# Side-chain replacements in a minibinder against a DUF3168 protein

The target was a DUF3168 domain-containing protein, possibly represented here by a single domain.

Target sequence: MNKLADLSAALDSLEIPWANTAFRNGEEPAPPFICLVAGFSETAYADNSEYVRFMGYDVALYARERDYEREKGIEAALRAAGINYGKAVTFIDAEALVETAYSVAVEED

Its binding site lay mostly on β-strands, with adjoining loops and a little helix. The binder had 76 residues.

Starting binder: MIYLVRLLYVDGPVRLFARFYLDDEELEEFKGYVPELERLGVEVDVYPVRVEFPNYPNNPKFRLRFFLSQVREARQ

Computed backbone of the complex, before any changes:
Amino acid sequence: MNKLADLSAALDSLEIPWANTAFRNGEEPAPPFICLVAGFSETAYADNSEYVRFMGYDVALYARERDYEREKGIEAALRAAGINYGKAVTFIDAEALVETAYSVAVEED
Amino acid sequence: MIYLVRLLYVDGPVRLFARFYLDDEELEEFKGYVPELERLGVEVDVYPVRVEFPNYPNNPKFRLRFFLSQVREARQ
């Protein structure tokens, strides 16, 4: 059972600047950096008497080129925290950026 | 062709963001939402991209719906 605090602690263990925010184009820090962004909220009900609320986050690493060492570090930190993830690597040529996004779900509240 | 859509809403300390991937057909449908998004003050960026999806859960309609609910709540 993973909570936002577990995710935050995993990110704090890295030597990569991160923030729970998004940036306008031109306002972002120099790569590499990580943005932690909420992507969805979902409530799971067992019946009328129980529910669990999940928040989906993207942990998005931004770099000028594919950064396998930082990818390994993020994945190791997530695994050490017991956090399951999906992964997408996006090449945004118009911005000269590579976005490596990890989709994770954590229990809210 | 795959597109990355980025949506950004900023109002003072409030920053709301969504990202998701669309194919050509989905992008044509999404274009119908752009006038409303812009009226709400949302910055819309669409990038043609190359992407590798080993196991990323891309749910564009769900991500868009969640984003819009957050924007509407923030505007109250």

On the target, the site included the strand from G86 to I92, the nonpolar V37, F40 and M55, the acidic D58 and E99, and the loop from T21 to R24.

All structures and outcomes were computed rather than measured, each effect reflecting how a predicted interface was rated. Every candidate was made from, and compared with, the best design so far, called the template.

## R50K/N55G

Binder R50, in strand 4, lay against target F91 and paired with its backbone, while loop residue N55 touched target G86 and hydrogen-bonded to the backbone of Y85 and K87. The double replacement matched the template in silico and was not kept. K50 preserved the pairing, whereas G55 lost the hydrogen bonds, suggesting that they contributed little.

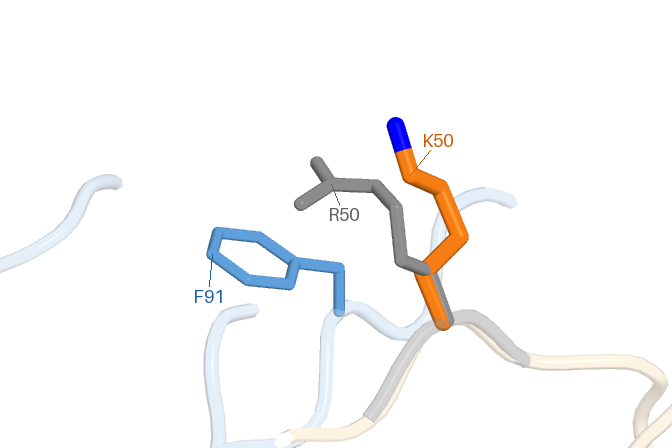
R50K beside target F91, with the old side chain gray, the new one orange and the target blue. In every panel, a dashed line is a polar contact in that particular model; some don't hold up in repeat predictions, and the text doesn't count them.

## Y21H

In binder strand 2, Y21 rested on target A88 and T90 and hydrogen-bonded to the latter. Histidine left predicted binding about the same, and the template stood. The smaller ring gave up the packing but retained the bond to T90, which may have sufficed.

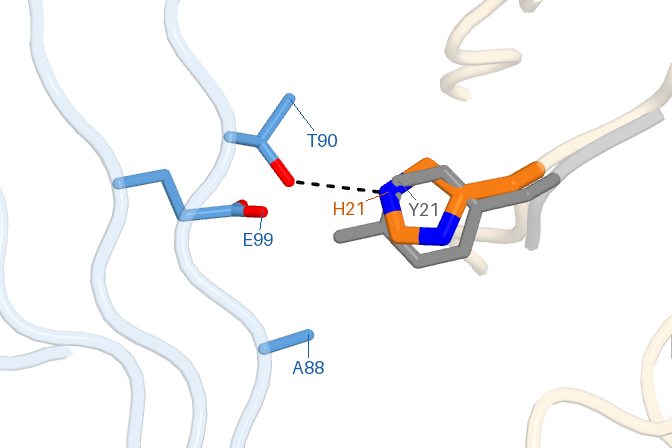
Y21H with target A88, T90 and E99.

## N55G/P57S

Binder N55 bonded to the target backbone at Y85 and K87, and P57, in the same loop, touched target S103. This candidate performed much like the template and was set aside. G55 made little contact, but new backbone hydrogen bonds, from binder S57 to target S103 and binder P54 to target K87, possibly compensated.

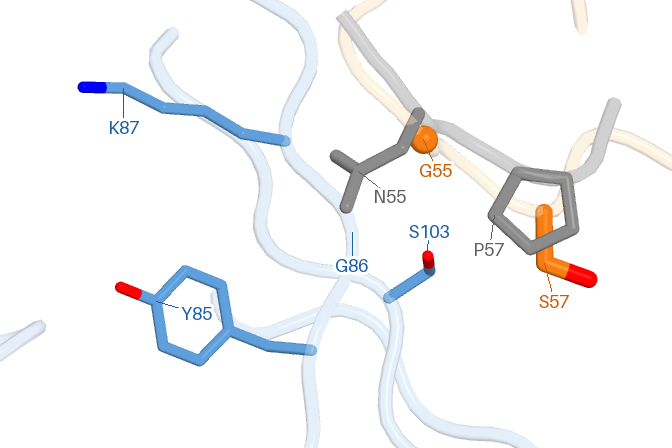
N55G/P57S with target Y85, G86, K87 and S103.

## F62W

F62, in binder helix 2, leaned against target F40. Tryptophan made no appreciable difference to predicted binding and was not adopted. W62 had no consistent target contact, so an aromatic contact here seemed dispensable.

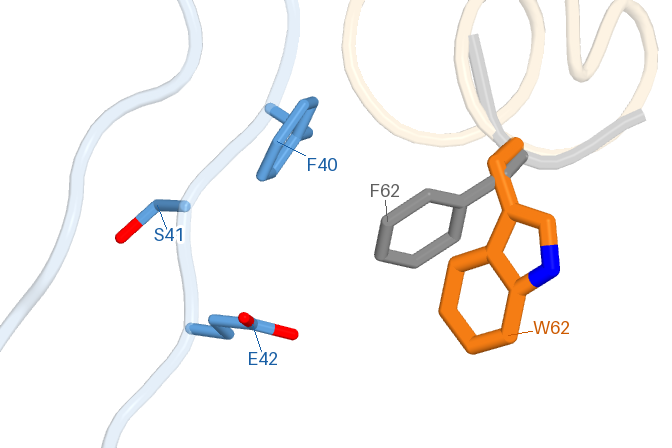
F62W near target F40, S41 and E42.

## V49L

Binder V49, in the loop just before strand 4, sat against target T90 and I92. Leucine was predicted to impair binding severely, so valine stayed. The complex could not be modelled with confidence, leaving no contacts to interpret. Perhaps the longer side chain did not fit where compact, β-branched valine did.

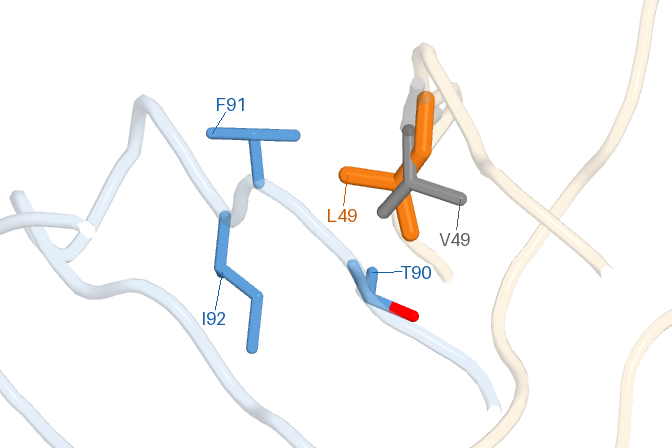
V49L with target T90, F91 and I92.

## F17G

The ring of F17, in binder strand 2, contacted target A22 and V37. The glycine candidate outperformed the template in silico and took its place. G17 itself hardly reached the target, but binder L8 shifted from target R24 to A22, and binder R15 traded its salt bridge with target E27 for packing and a backbone hydrogen bond at T21. Removing the ring probably let this target loop settle closer.

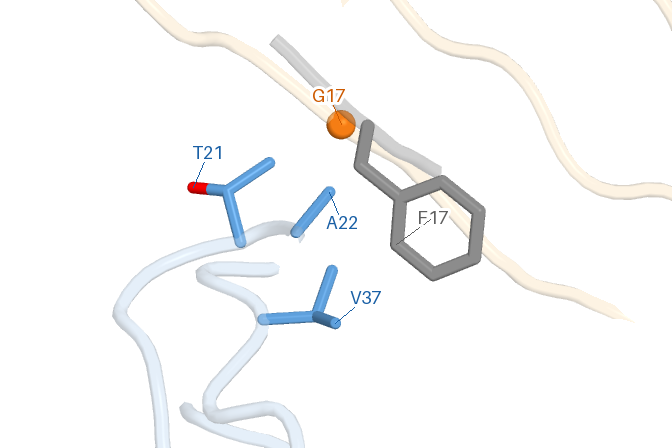
F17G with target T21, A22 and V37.

## V49W

In the new template, binder V49 still met target T90 and I92. With tryptophan there, the candidate underperformed by a wide margin in silico and was dropped. W49 only grazed T90, binder R50 lost its packing and backbone bond with target F91, and binder Y21 lost its packing against T90. The bulky indole likely pried the paired strands apart.

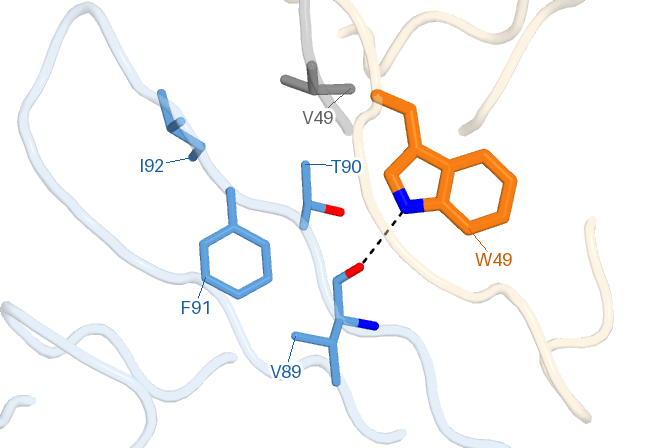
W at binder position 49 (V49W) beside target V89, T90, F91 and I92.

## R19I

From binder strand 2, R19 touched target V37 and formed salt bridges with target D58 and E99. Isoleucine was predicted to impair binding, and arginine remained. I19 kept only the V37 contact, so the cost probably came from withdrawing a long, positive side chain from this acidic patch.

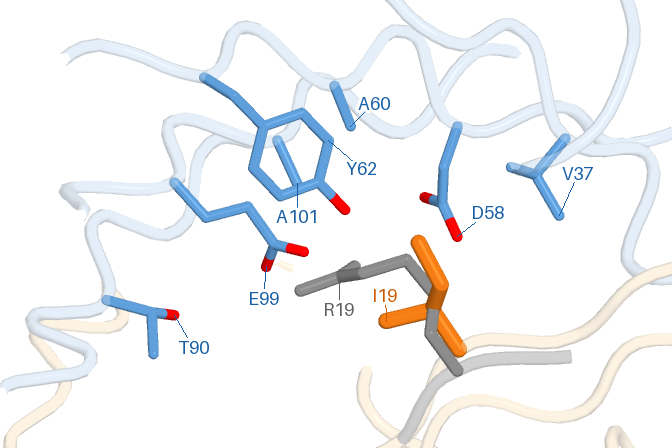
R19I among target residues including V37, D58 and E99.

## F62Q

Binder F62, still against target F40, was next replaced by glutamine. Predicted binding improved, making this candidate the template. Q62 maintained the F40 contact and added a hydrogen bond to target E42. The amide's ability to do both, which neither aromatic residue showed, may explain the gain.

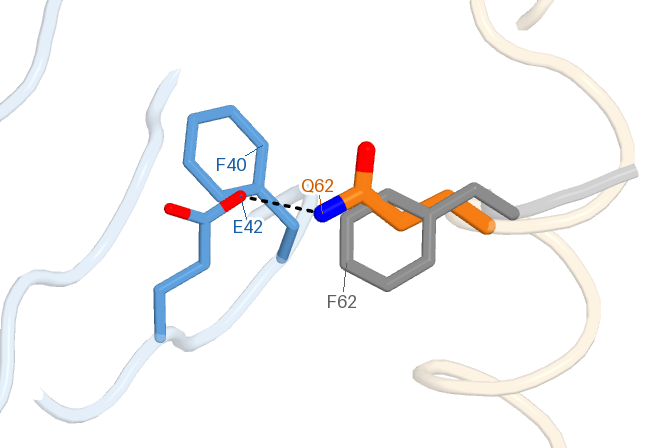
F62Q with target F40 and E42.

## R63Q

R63, in binder helix 2, formed a salt bridge with target D58. The glutamine candidate underperformed in silico and was discarded. Shorter and uncharged, Q63 only brushed target G39 and D58, pointing to the lost charge pair as the likely cause.

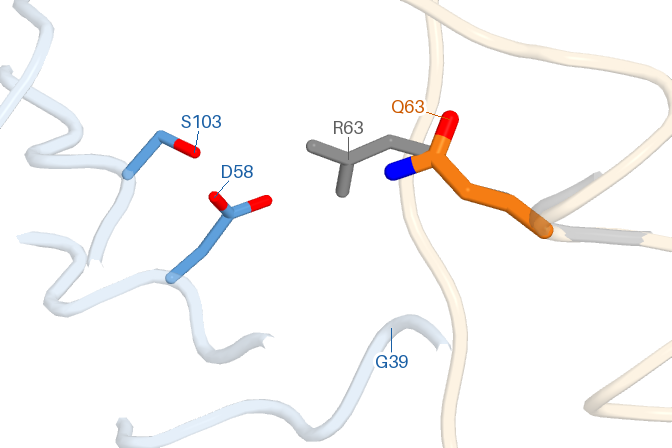
R63Q with target G39, D58 and S103.

## Y56S/R63S

Binder loop residue Y56 lay across target D58, K87, A88 and S103 and hydrogen-bonded to D58, the salt-bridge partner of binder R63. Serines at both positions were predicted to impair binding greatly, and neither was kept. S56 held only a hydrogen bond to S103, S63 scarcely reached target G39, and binder V51 and F53 lost their packing. Loss of both ring and charge plausibly mattered, although Y56S was not tested alone.

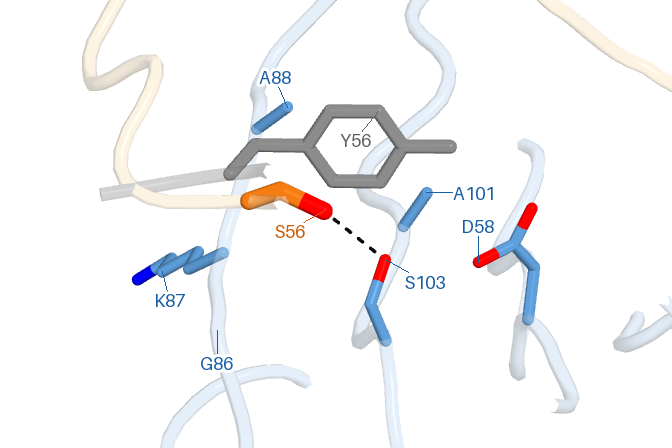
Y56S among target residues including D58, K87, A88 and S103.

## R63A

Alanine replaced binder R63, which paired with target D58. Computed binding weakened, so the template was retained. A63 made only marginal contact with target G39 and none with D58. As with glutamine, the missing salt bridge was the simplest explanation.

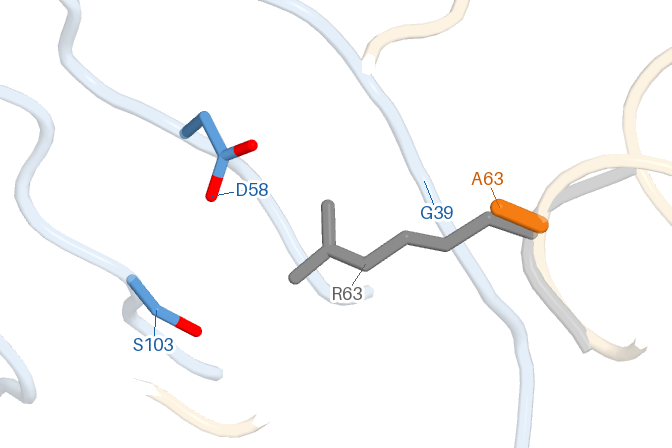
R63A with target G39, D58 and S103.

## R15A

R15, in binder strand 2, touched target T21, bonded to it through its own backbone, and also hydrogen-bonded to the backbone of target A22. Alanine was about neutral in silico and was not carried forward. A15 lost the A22 bond but kept both T21 interactions, which apparently needed no long side chain.

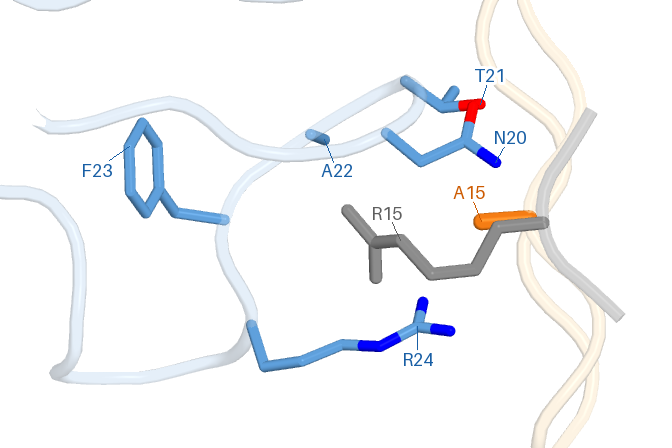
R15A beside target residues N20 to R24.

## R50K

Binder R50, the backbone partner of target F91, was now replaced on its own. Predicted binding was essentially unchanged, as was the template. K50 made the same contacts, consistent with a role resting on the main chain and on an aliphatic stem that both residues offer.

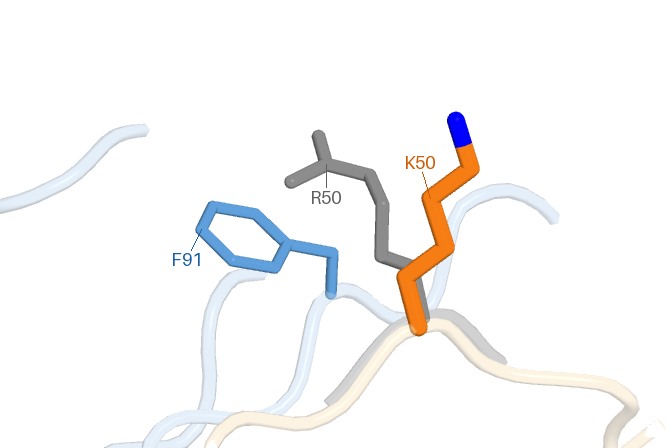
R50K against target F91.

## V51Q

V51, in binder strand 4, contacted target T90. The glutamine candidate came out level with the template in silico and did not displace it. Q51 kept that contact and added a hydrogen bond to T90, while salt bridges appeared from binder R50 and E52 to target D93 and R66, respectively. The contacts did not explain the absence of a gain.

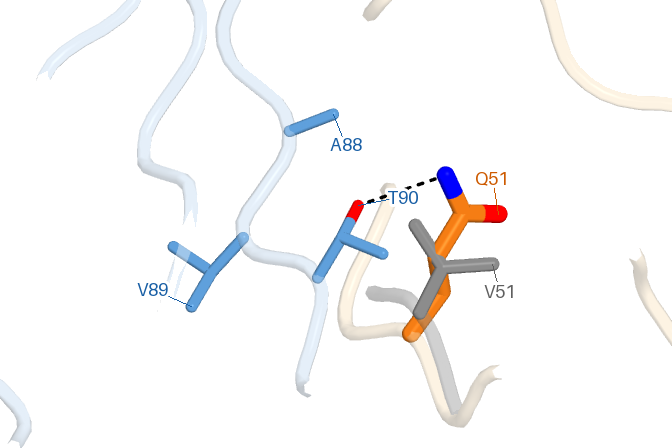
V51Q with target A88, V89 and T90.

## Y56F/F66Y

Binder Y56 hydrogen-bonded to target D58 amid broad ring packing, and F66, in helix 2, covered target A38 to S41 and M55. Together the replacements had little predicted effect and were not retained. F56 lost the bond but extended its packing to target A101 and Y102, while Y66 kept target F40, S41 and M55. The ring at position 56 thus seemed more important than its hydroxyl.

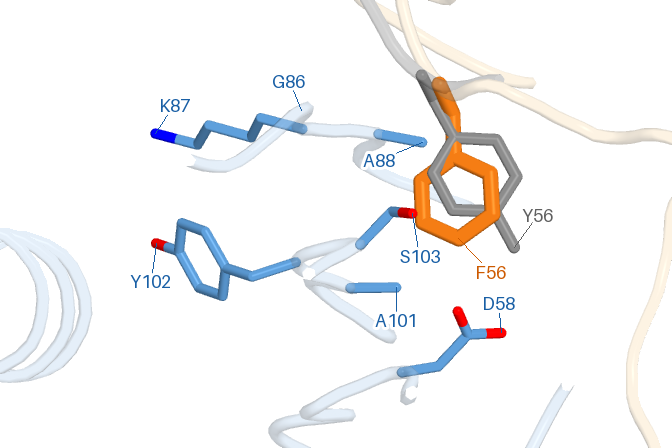
Y56F among target residues including D58, A101, Y102 and S103.

## G17I

Binder G17 only skimmed target T21, V37 and A38. Isoleucine was predicted to impair binding, so glycine stayed. I17 contacted target A22 and V37, as phenylalanine had, while binder L8 lost A22 and binder R15 lost T21. This reversal supported the inference that bulk here obstructed more favorable contacts nearby.

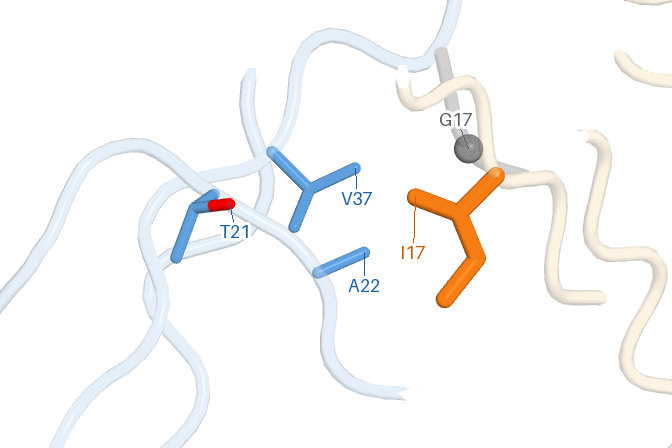
G17I with target T21, A22 and V37.

## E43Q/F53V

E43, in binder strand 3, had no persistent target contact, and binder loop residue F53 touched target A88. The candidate was comparable to the template in silico and was passed over. Q43 remained unengaged and V53 still reached A88, suggesting that a smaller nonpolar group could serve there.

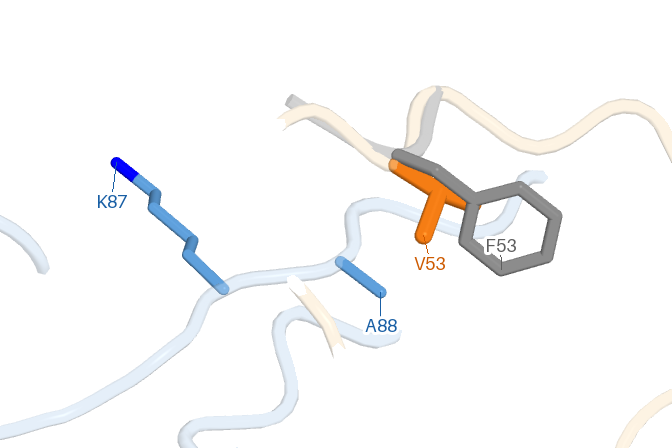
F53V with target K87 and A88.

## D45E/F66R

D45, in binder strand 3, lacked a stable target partner, while binder F66 lay over target A38 to S41 and M55. This pair outperformed the template in silico and was adopted. R66 rested on target A38, F40 and M55 and hydrogen-bonded to the backbone of G39, whereas E45 approached the like-charged target E95. Binder R6 also gained a hydrogen bond to target Y62, and binder N59 met target F40. Arginine's nonpolar stem and polar tip may have suited this surface, but neither replacement could be credited separately.

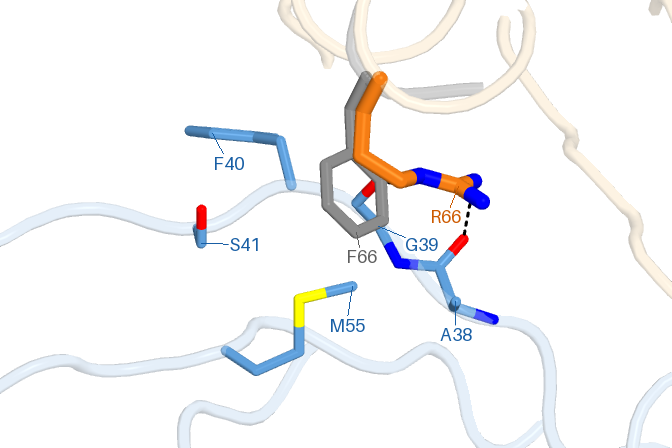
F66R with target A38, G39, F40, S41 and M55.

## F17G/D45E/F62Q/F66R

The best design overall carried these four replacements and far outperformed the starting binder in silico, with a confidently predicted interface.

Final binder: MIYLVRLLYVDGPVRLGARFYLDDEELEEFKGYVPELERLGVEVEVYPVRVEFPNYPNNPKQRLRRFLSQVREARQ

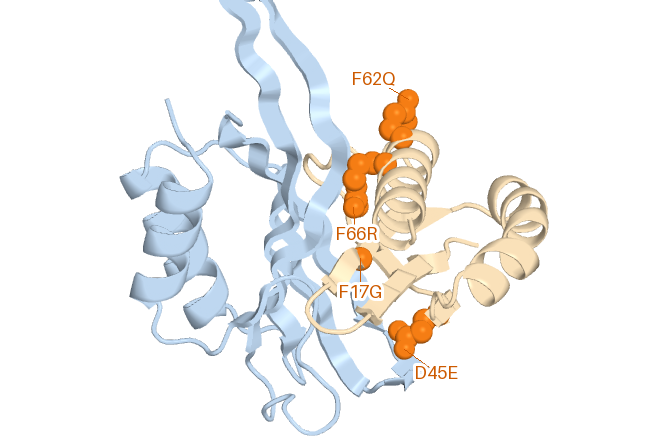
The final complex, with the target pale blue, the binder pale orange and side chains differing from the start as orange spheres.

## What this target wants from a binder

The predictions favored backbone pairing of binder positions 50 and 52 with target F91 and V89, next to a compact valine at 49. Both larger residues tried at 49 were heavily penalized.

They also favored long, positive side chains at binder 19 and 63, facing target D58 and, for position 19, E99. An aromatic ring at binder 56 appeared to complete this region, although that evidence came from double replacements.

At binder 17, glycine was preferred to bulky hydrophobic residues, probably leaving room for the target loop. Around target F40, the predictions favored glutamine at binder 62, although its bond to target E42 did not persist in the final model, and arginine at 66 when accompanied by E45.

The side-chain changes tried at binder 15, 21, 43, 50, 51, 53, 55 and 57 were tolerated, some tested only in pairs. By these predictions, the changes to avoid were added bulk at 17 or 49 and loss of charge at 19 or 63, especially when position 56 lost its ring along with the charge at 63.